Engineer: The target is ATPase inhibitor subunit zeta from the Rhizobium/Agrobacterium group, possibly just one domain of it.

Target sequence: MVQSVSGLDWCPKDDTTFTIRARRNVLTGFWAGERLGLRGQELVLYAQALHLEDHRLPGDLDLVEKIQADFASAEVAISTADIHLALRSSHQQALRDSGCTD

Starting minibinder: SSKKLFKRAKRELKIIMKIMKSKGLIGNDKLVDLLYFLKYLVKYVENSEESLKAALKLLKNLRKIVENQ

This is the structural model for those sequences.
Amino acid sequence: MVQSVSGLDWCPKDDTTFTIRARRNVLTGFWAGERLGLRGQELVLYAQALHLEDHRLPGDLDLVEKIQADFASAEVAISTADIHLALRSSHQQALRDSGCTD
Amino acid sequence: SSKKLFKRAKRELKIIMKIMKSKGLIGNDKLVDLLYFLKYLVKYVENSEESLKAALKLLKNLRKIVENQ
């Protein structure tokens, strides 16, 4: 009956939303953080902070706003179009990678 | 080495999942969401010793959180 909690496996059937969002946010976080000049630990922490921010607004609006604010604070030029492209590219990669993997 | 740190990170992920199962936390979306973020992060940085050390710190923090539930 309760043979397997397949929702805890890395199979898309059970946890696709969490897997896709996690992959997208790691990819986007590293993309943004590297352009901000972050490396190593600071880069990892930035990606996690971006992931945690993703829970505040529907869609991608809170991620776009966070990235814009961070680039402005660091005085690094970025267009909104580039941010949307990075998010779209990261999402497409996350979808391509979805599946039962270890 | 990054191989050693990667194996440690994978072991921490398995331990956290086991604790979550035993405490009935697999329905806690916030904890599950963070676990999957760290799972993919560990894989993404598997060849970077510095990044894996940071990921291990994050895993240790999550482990403490689930142990204290």

Where is the site?

Analyst: Mostly on the target's helices, from Phe18 to Phe30 and Gln41 to Leu52, facing the binder's second and third helices. All structures and binding effects here are computed, not measured. Each step is compared with the baseline, the best design so far.

Engineer: The first substitution is alanine in place of the binder's Leu41, which packs against target Val26, Phe30 and Val44. Does that improve predicted binding?

Analyst: No, it is predicted to bind far worse. Alanine only grazes Val26 and Phe30, and the binder shifts. A methyl group is probably too small to fill this hydrophobic pocket.

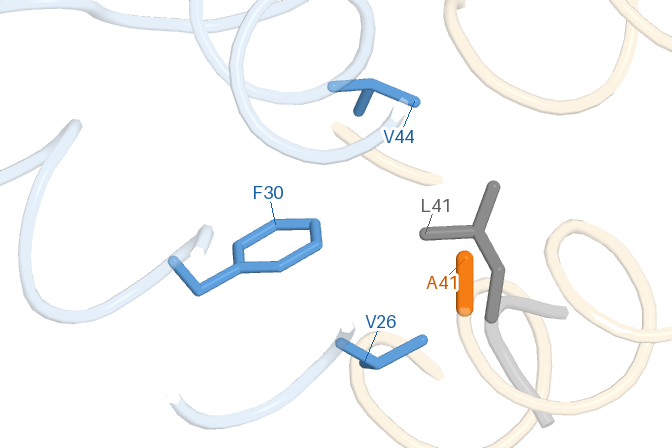
Alanine (orange) in place of binder Leu41 (gray), with target Val26, Phe30 and Val44 (blue). Each close-up shows one of several predicted models, with close polar atoms joined by dashes; the description keeps to bonds found in a majority of the models.

Engineer: Binder Tyr40 lies against target Arg23 and Val26. Is leucine in its place predicted to strengthen or weaken binding?

Analyst: Predicted to weaken it greatly. Leucine touches target Ala22 and Arg23 but loses Val26, and binder Asp33 loses its hydrogen bond to target His55. A purely nonpolar side chain may suit the arginine's surroundings poorly.

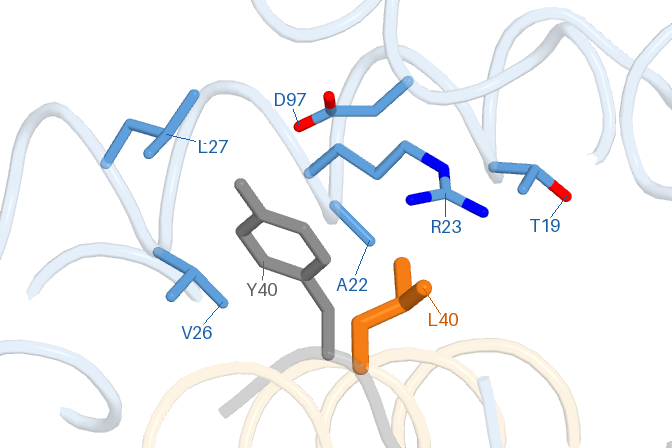
Leucine in place of binder Tyr40, with target Ala22, Arg23 and Val26.

Engineer: Binder Phe37 contacts target Val26, Ala47, Gln48 and His51. Say whether alanine there raises predicted binding.

Analyst: It doesn't; it lowers it sharply, and no reliable binding arrangement emerges. The ring spans both stretches of the site, so removing it likely takes away a central anchor.

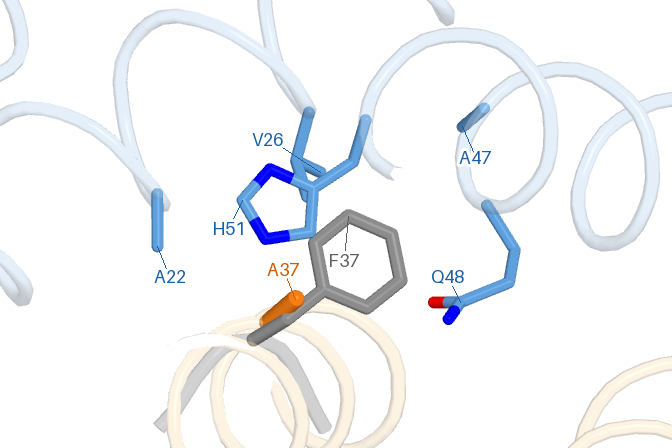
Alanine in place of binder Phe37, with target Val26, Ala47, Gln48 and His51.

Engineer: Take isoleucine in place of that same Phe37, plus aspartate in place of binder Glu50, which touches target Gly40. Is predicted binding better?

Analyst: No, far worse. Isoleucine contacts target Val26, Val44 and Gln48 but misses Ala47 and His51, while aspartate makes no lasting contact. The binder shifts, and its Val32 and Asp33 leave target Phe18. A branched chain may substitute poorly for a flat ring, though either change could contribute.

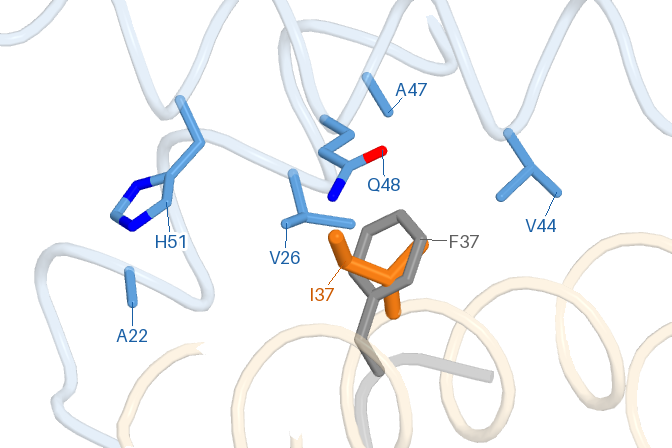
Isoleucine in place of binder Phe37, with target Val26, Val44, Gln48 and His51.

Engineer: Now isoleucine in place of Phe37 comes with tyrosine in place of binder Lys21, which grazes target Leu8. Stronger or weaker in the prediction?

Analyst: Predicted to be much weaker, with no dependable placement on the target. The shared isoleucine is the likelier cause, but it isn't isolated.

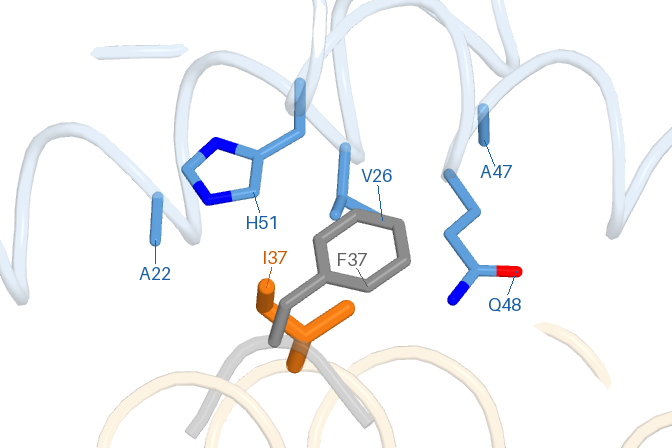
Isoleucine in place of binder Phe37, with target Val26, Ala47 and His51.

Engineer: Return to binder Leu41, among target Val26, Phe30 and Val44. Say whether lysine there raises predicted binding.

Analyst: It doesn't; it lowers it greatly and leaves the binder's position uncertain. Burying a charge among nonpolar side chains is probably too costly.

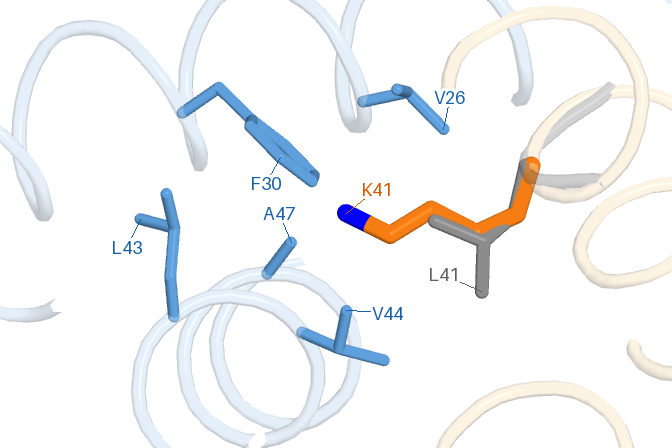
Lysine in place of binder Leu41, overlaid on the earlier design's pose, with target Val26, Phe30 and Val44.

Engineer: Binder Asp33 touches target Phe18, forms a salt bridge with Arg21, and hydrogen-bonds to His51 and His55. Does serine in its place improve predicted binding?

Analyst: Yes, predicted binding goes up, and this becomes the baseline. Serine hydrogen-bonds to target His51, including through backbone. Binder Tyr36 gains target Thr19, and binder Tyr40 gains target Leu27 and Asp97. Perhaps desolvating the aspartate costs more than its salt bridge repays.

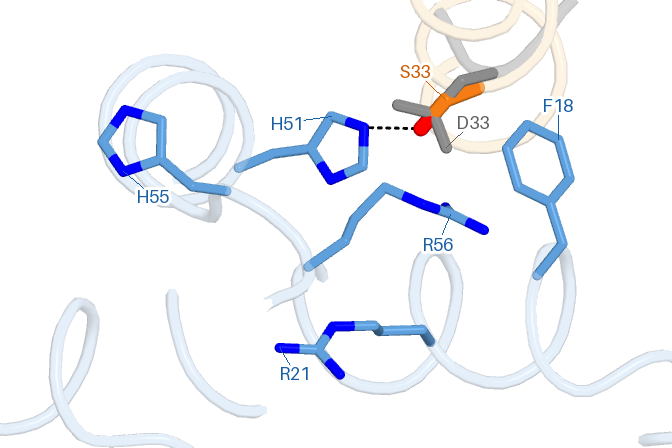
Serine in place of binder Asp33, with target Phe18, Arg21, His51 and His55.

Engineer: Binder Leu34 rests on target Gln48. Is alanine there predicted to strengthen or weaken binding?

Analyst: Neither; predicted binding stays about the same, so leucine remains. Alanine just brushes target His51, and binder Tyr36 and Leu58 lose target Phe18 and Leu45, respectively. Leu34 seems peripheral.

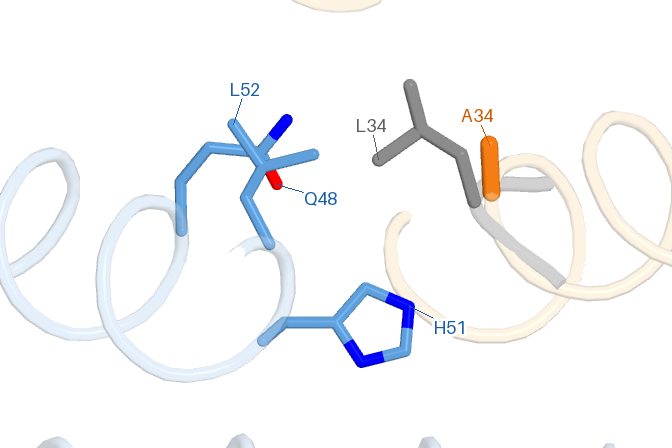
Alanine in place of binder Leu34, with target Gln48 and His51.

Engineer: Consider phenylalanine in place of that Leu34, with histidine in place of binder Phe37, now touching target Asn25, Val26, Ala47, Gln48 and His51. Say whether they raise predicted binding.

Analyst: They don't; they lower it sharply. Phe34 reaches target Leu52. His37 hydrogen-bonds to target Gln48 but loses Asn25 and Ala47. A smaller, polar ring may fill the space poorly, though Phe34 could share the blame.

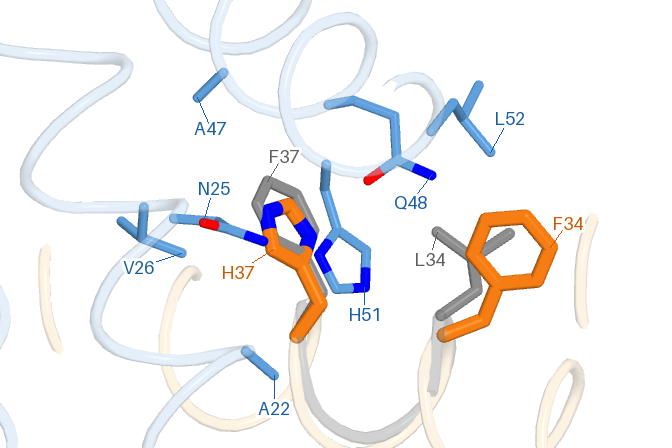
Histidine and phenylalanine in place of binder Phe37 and Leu34, with target Ala47, Gln48 and Leu52.

Engineer: Binder Tyr36 touches target Phe18 and Thr19, and binder Glu50 touches target Gly40. Do histidine in place of Tyr36 and aspartate in place of Glu50 improve predicted binding?

Analyst: No, it stays about the same, and neither is kept. Histidine retains Thr19, while aspartate skims target Gly40 and Gln41. Both positions look tolerant, which points to isoleucine in the earlier pairing with Asp50.

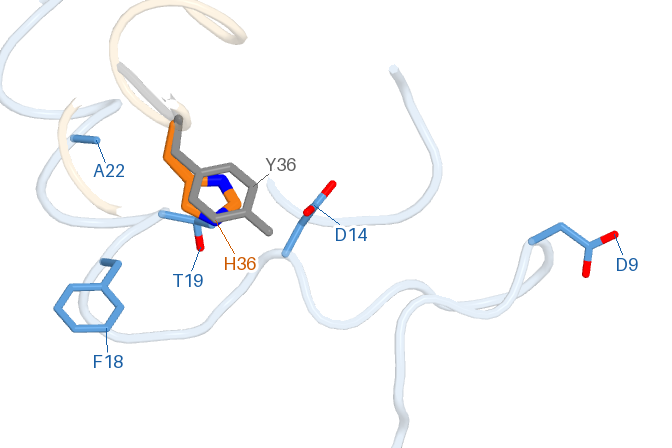
Histidine in place of binder Tyr36, with target Phe18 and Thr19.

Engineer: Binder Ser51 grazes target Gly40 and Val44, while binder Leu52 has no consistent contact. Are glutamine in place of Ser51 and glycine in place of Leu52 predicted to strengthen or weaken binding?

Analyst: Predicted to strengthen it, so both join the baseline. Gln51 packs against Gly40 and Val44 and hydrogen-bonds to Gly40's backbone. Binder Glu50 gains a hydrogen bond to target Gln41's backbone. Glutamine's reach plausibly helps, but its effect can't be separated from that of Gly52, which stays off the target.

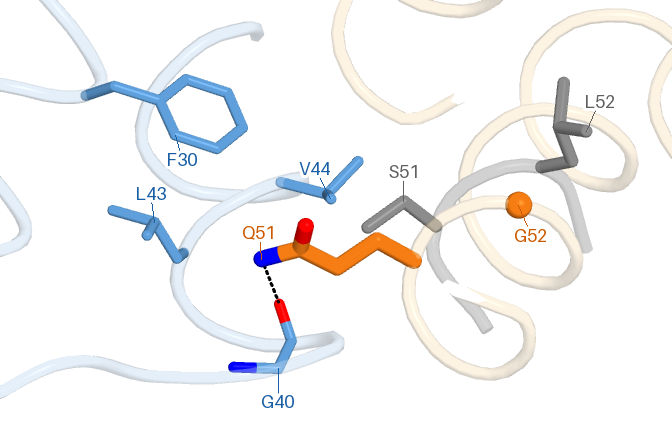
Glutamine and glycine in place of binder Ser51 and Leu52, with target Gly40 and Val44.

Engineer: Binder Ser33 now touches target Phe18 and hydrogen-bonds to His51. Say whether arginine there raises predicted binding.

Analyst: It doesn't; predicted binding is flat, and serine stays. Arginine forms a salt bridge with target Asp54, and binder Asp29 forms one with target Arg56. But the new positive charge sits near target Arg21 and Arg56, and the His51 bonds disappear, so gains and losses may cancel.

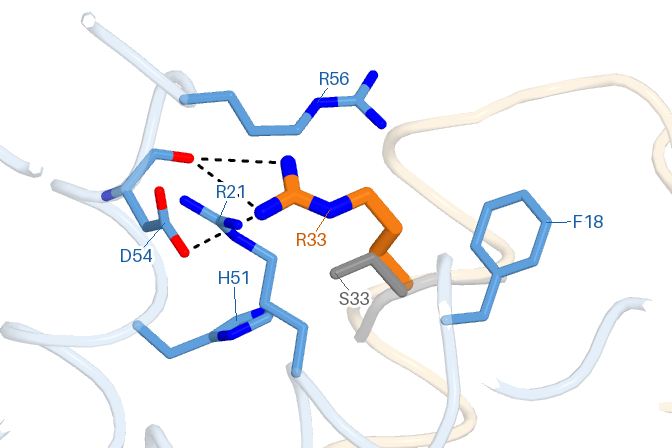
Arginine in place of binder Ser33, with target Arg21, Asp54 and Arg56.

Engineer: Binder Gly27, in a loop, has no regular contact, and binder Asp29 touches target Phe18. Do leucine in place of Gly27 and valine in place of Asp29 improve predicted binding?

Analyst: No, it hardly moves, and the baseline stands. Leucine finds no partner and valine still touches Phe18, a contact that apparently needs no charge.

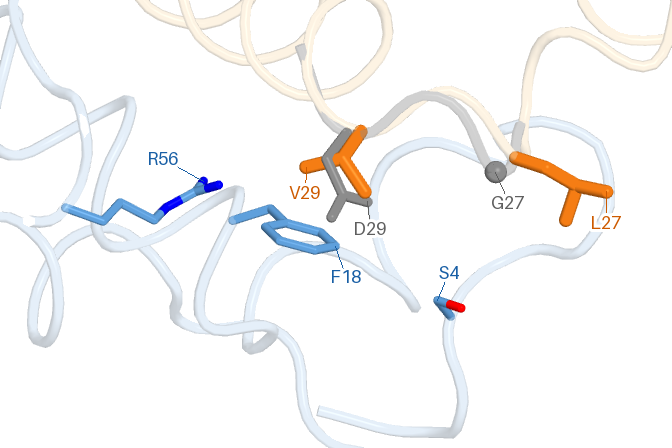
Valine and leucine in place of binder Asp29 and Gly27, with target Phe18.

Engineer: Binder Tyr40 now lies on target Thr19 and Arg23. Is glutamine there predicted to strengthen or weaken binding?

Analyst: Neither; predicted binding is about level, so tyrosine remains. Glutamine touches target Ala22 and Arg23, just as leucine does, so those contacts don't explain the difference. A polar tip may matter more than a ring, although the two steps have different baselines.

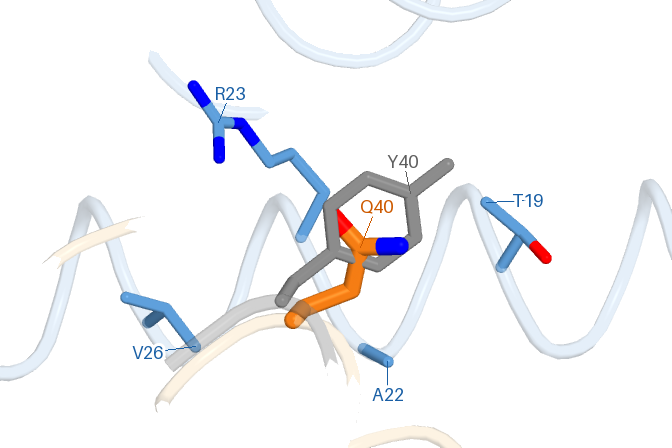
Glutamine in place of binder Tyr40, with target Thr19, Ala22 and Arg23.

Engineer: Take phenylalanine in place of binder Asp29, beside target Phe18, and leucine in place of binder Phe37, between target Val26 and His51. Say whether they raise predicted binding.

Analyst: They don't; they lower it greatly. Phe29 has no stable contact, Leu37 keeps only target Gln48 and His51, and the binder shifts. Leucine probably can't span the site, though both substitutions may matter.

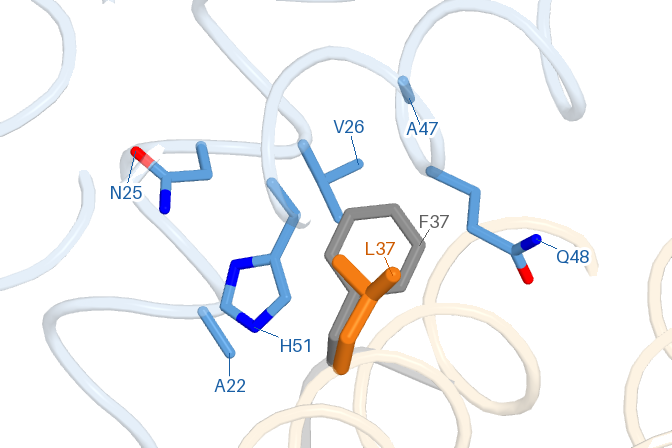
Leucine in place of binder Phe37, with target Val26, Gln48 and His51.

Engineer: Next is methionine in place of binder Tyr36, now on target Asp15 and Phe18, with glutamine in place of the same Phe37. Is predicted binding better?

Analyst: No, it is worse. Methionine moves to target Trp10. Glutamine keeps target Val26, Gln48 and His51 and hydrogen-bonds to Ala47's backbone, but binder Glu50 loses its bond to target Gln41. The amide may only partly replace the ring; methionine's share is unknown.

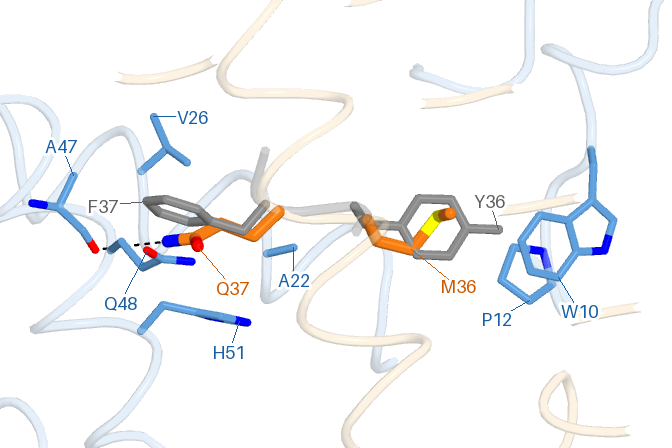
Glutamine and methionine in place of binder Phe37 and Tyr36, with target Trp10, Val26 and Ala47.

Engineer: Binder Lys21 now has no persistent contact, and binder Leu41 still meets target Val26, Phe30 and Val44. With histidine in place of Lys21 and tyrosine in place of Leu41, is predicted binding stronger or weaker?

Analyst: Much weaker, with no trustworthy arrangement predicted. Tyrosine may be too bulky and polar for the pocket, though histidine isn't ruled out.

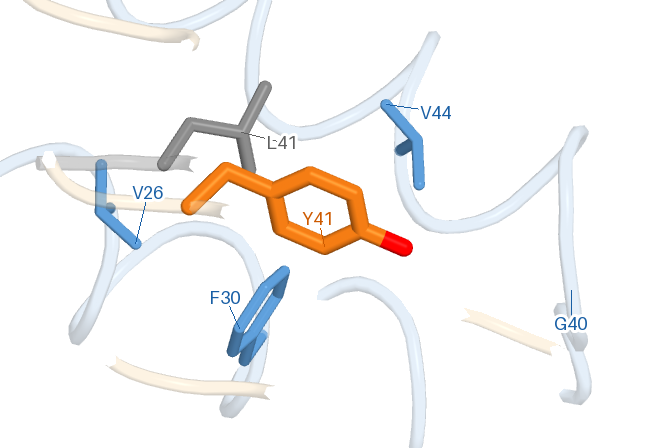
Tyrosine in place of binder Leu41, with target Val26, Phe30 and Val44.

Engineer: Binder Tyr44 covers target Val26, Leu27 and Phe30, while binder Glu50 touches target Gly40 and hydrogen-bonds to Gln41. Say whether valine in place of each raises predicted binding.

Analyst: It doesn't; predicted binding is flat, and neither is kept. Binder Val44 retains Val26 and Phe30, and Val50 retains Gly40. Modest nonpolar contact seems sufficient at both.

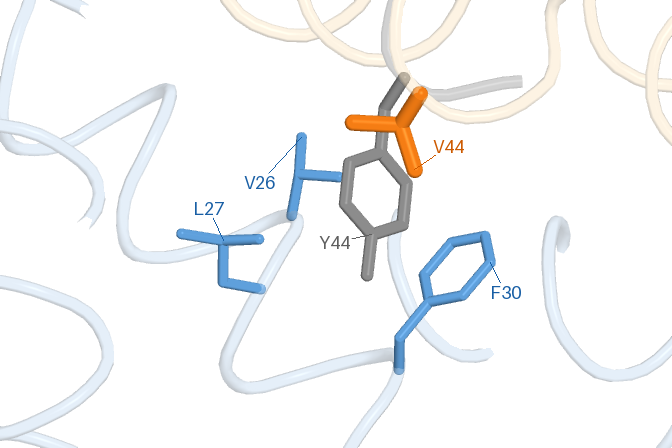
Valine in place of binder Tyr44, with target Val26, Leu27 and Phe30.

Engineer: Which design is best overall?

Analyst: The one with serine in place of Asp33, glutamine in place of Ser51 and glycine in place of Leu52. It is predicted to bind far better than the start, with a confidently modelled interface.

Final sequence: SSKKLFKRAKRELKIIMKIMKSKGLIGNDKLVSLLYFLKYLVKYVENSEEQGKAALKLLKNLRKIVENQ

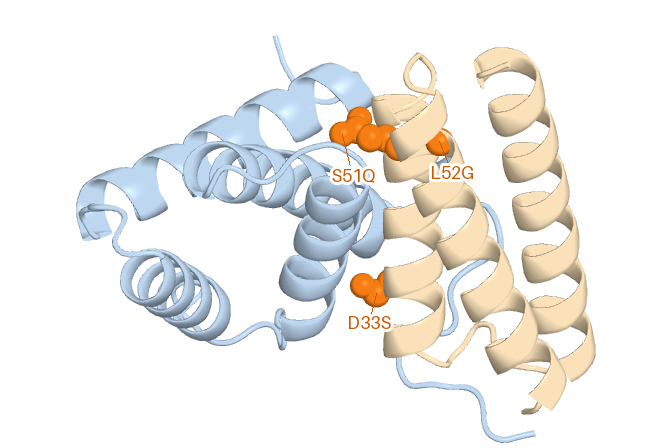
The final complex, with the target pale blue, the binder pale orange and side chains changed from the start as orange spheres.

Engineer: What does this target want from a binder?

Analyst: The predictions favor two hydrophobic anchors: binder Phe37 across target Val26, Ala47, Gln48 and His51, and binder Leu41 against target Val26, Phe30 and Val44. Around them, they favor serine at binder position 33 for hydrogen bonding to target His51, tyrosine or glutamine at 40, and Gln51, paired with Gly52, reaching the backbone of target Gly40. Binder positions 27, 29, 34, 36, 44 and 50 appear more forgiving. The predictions argue against losing phenylalanine at 37, against a tiny, charged or probably oversized side chain at 41, and against leucine at 40 or aspartate at 33.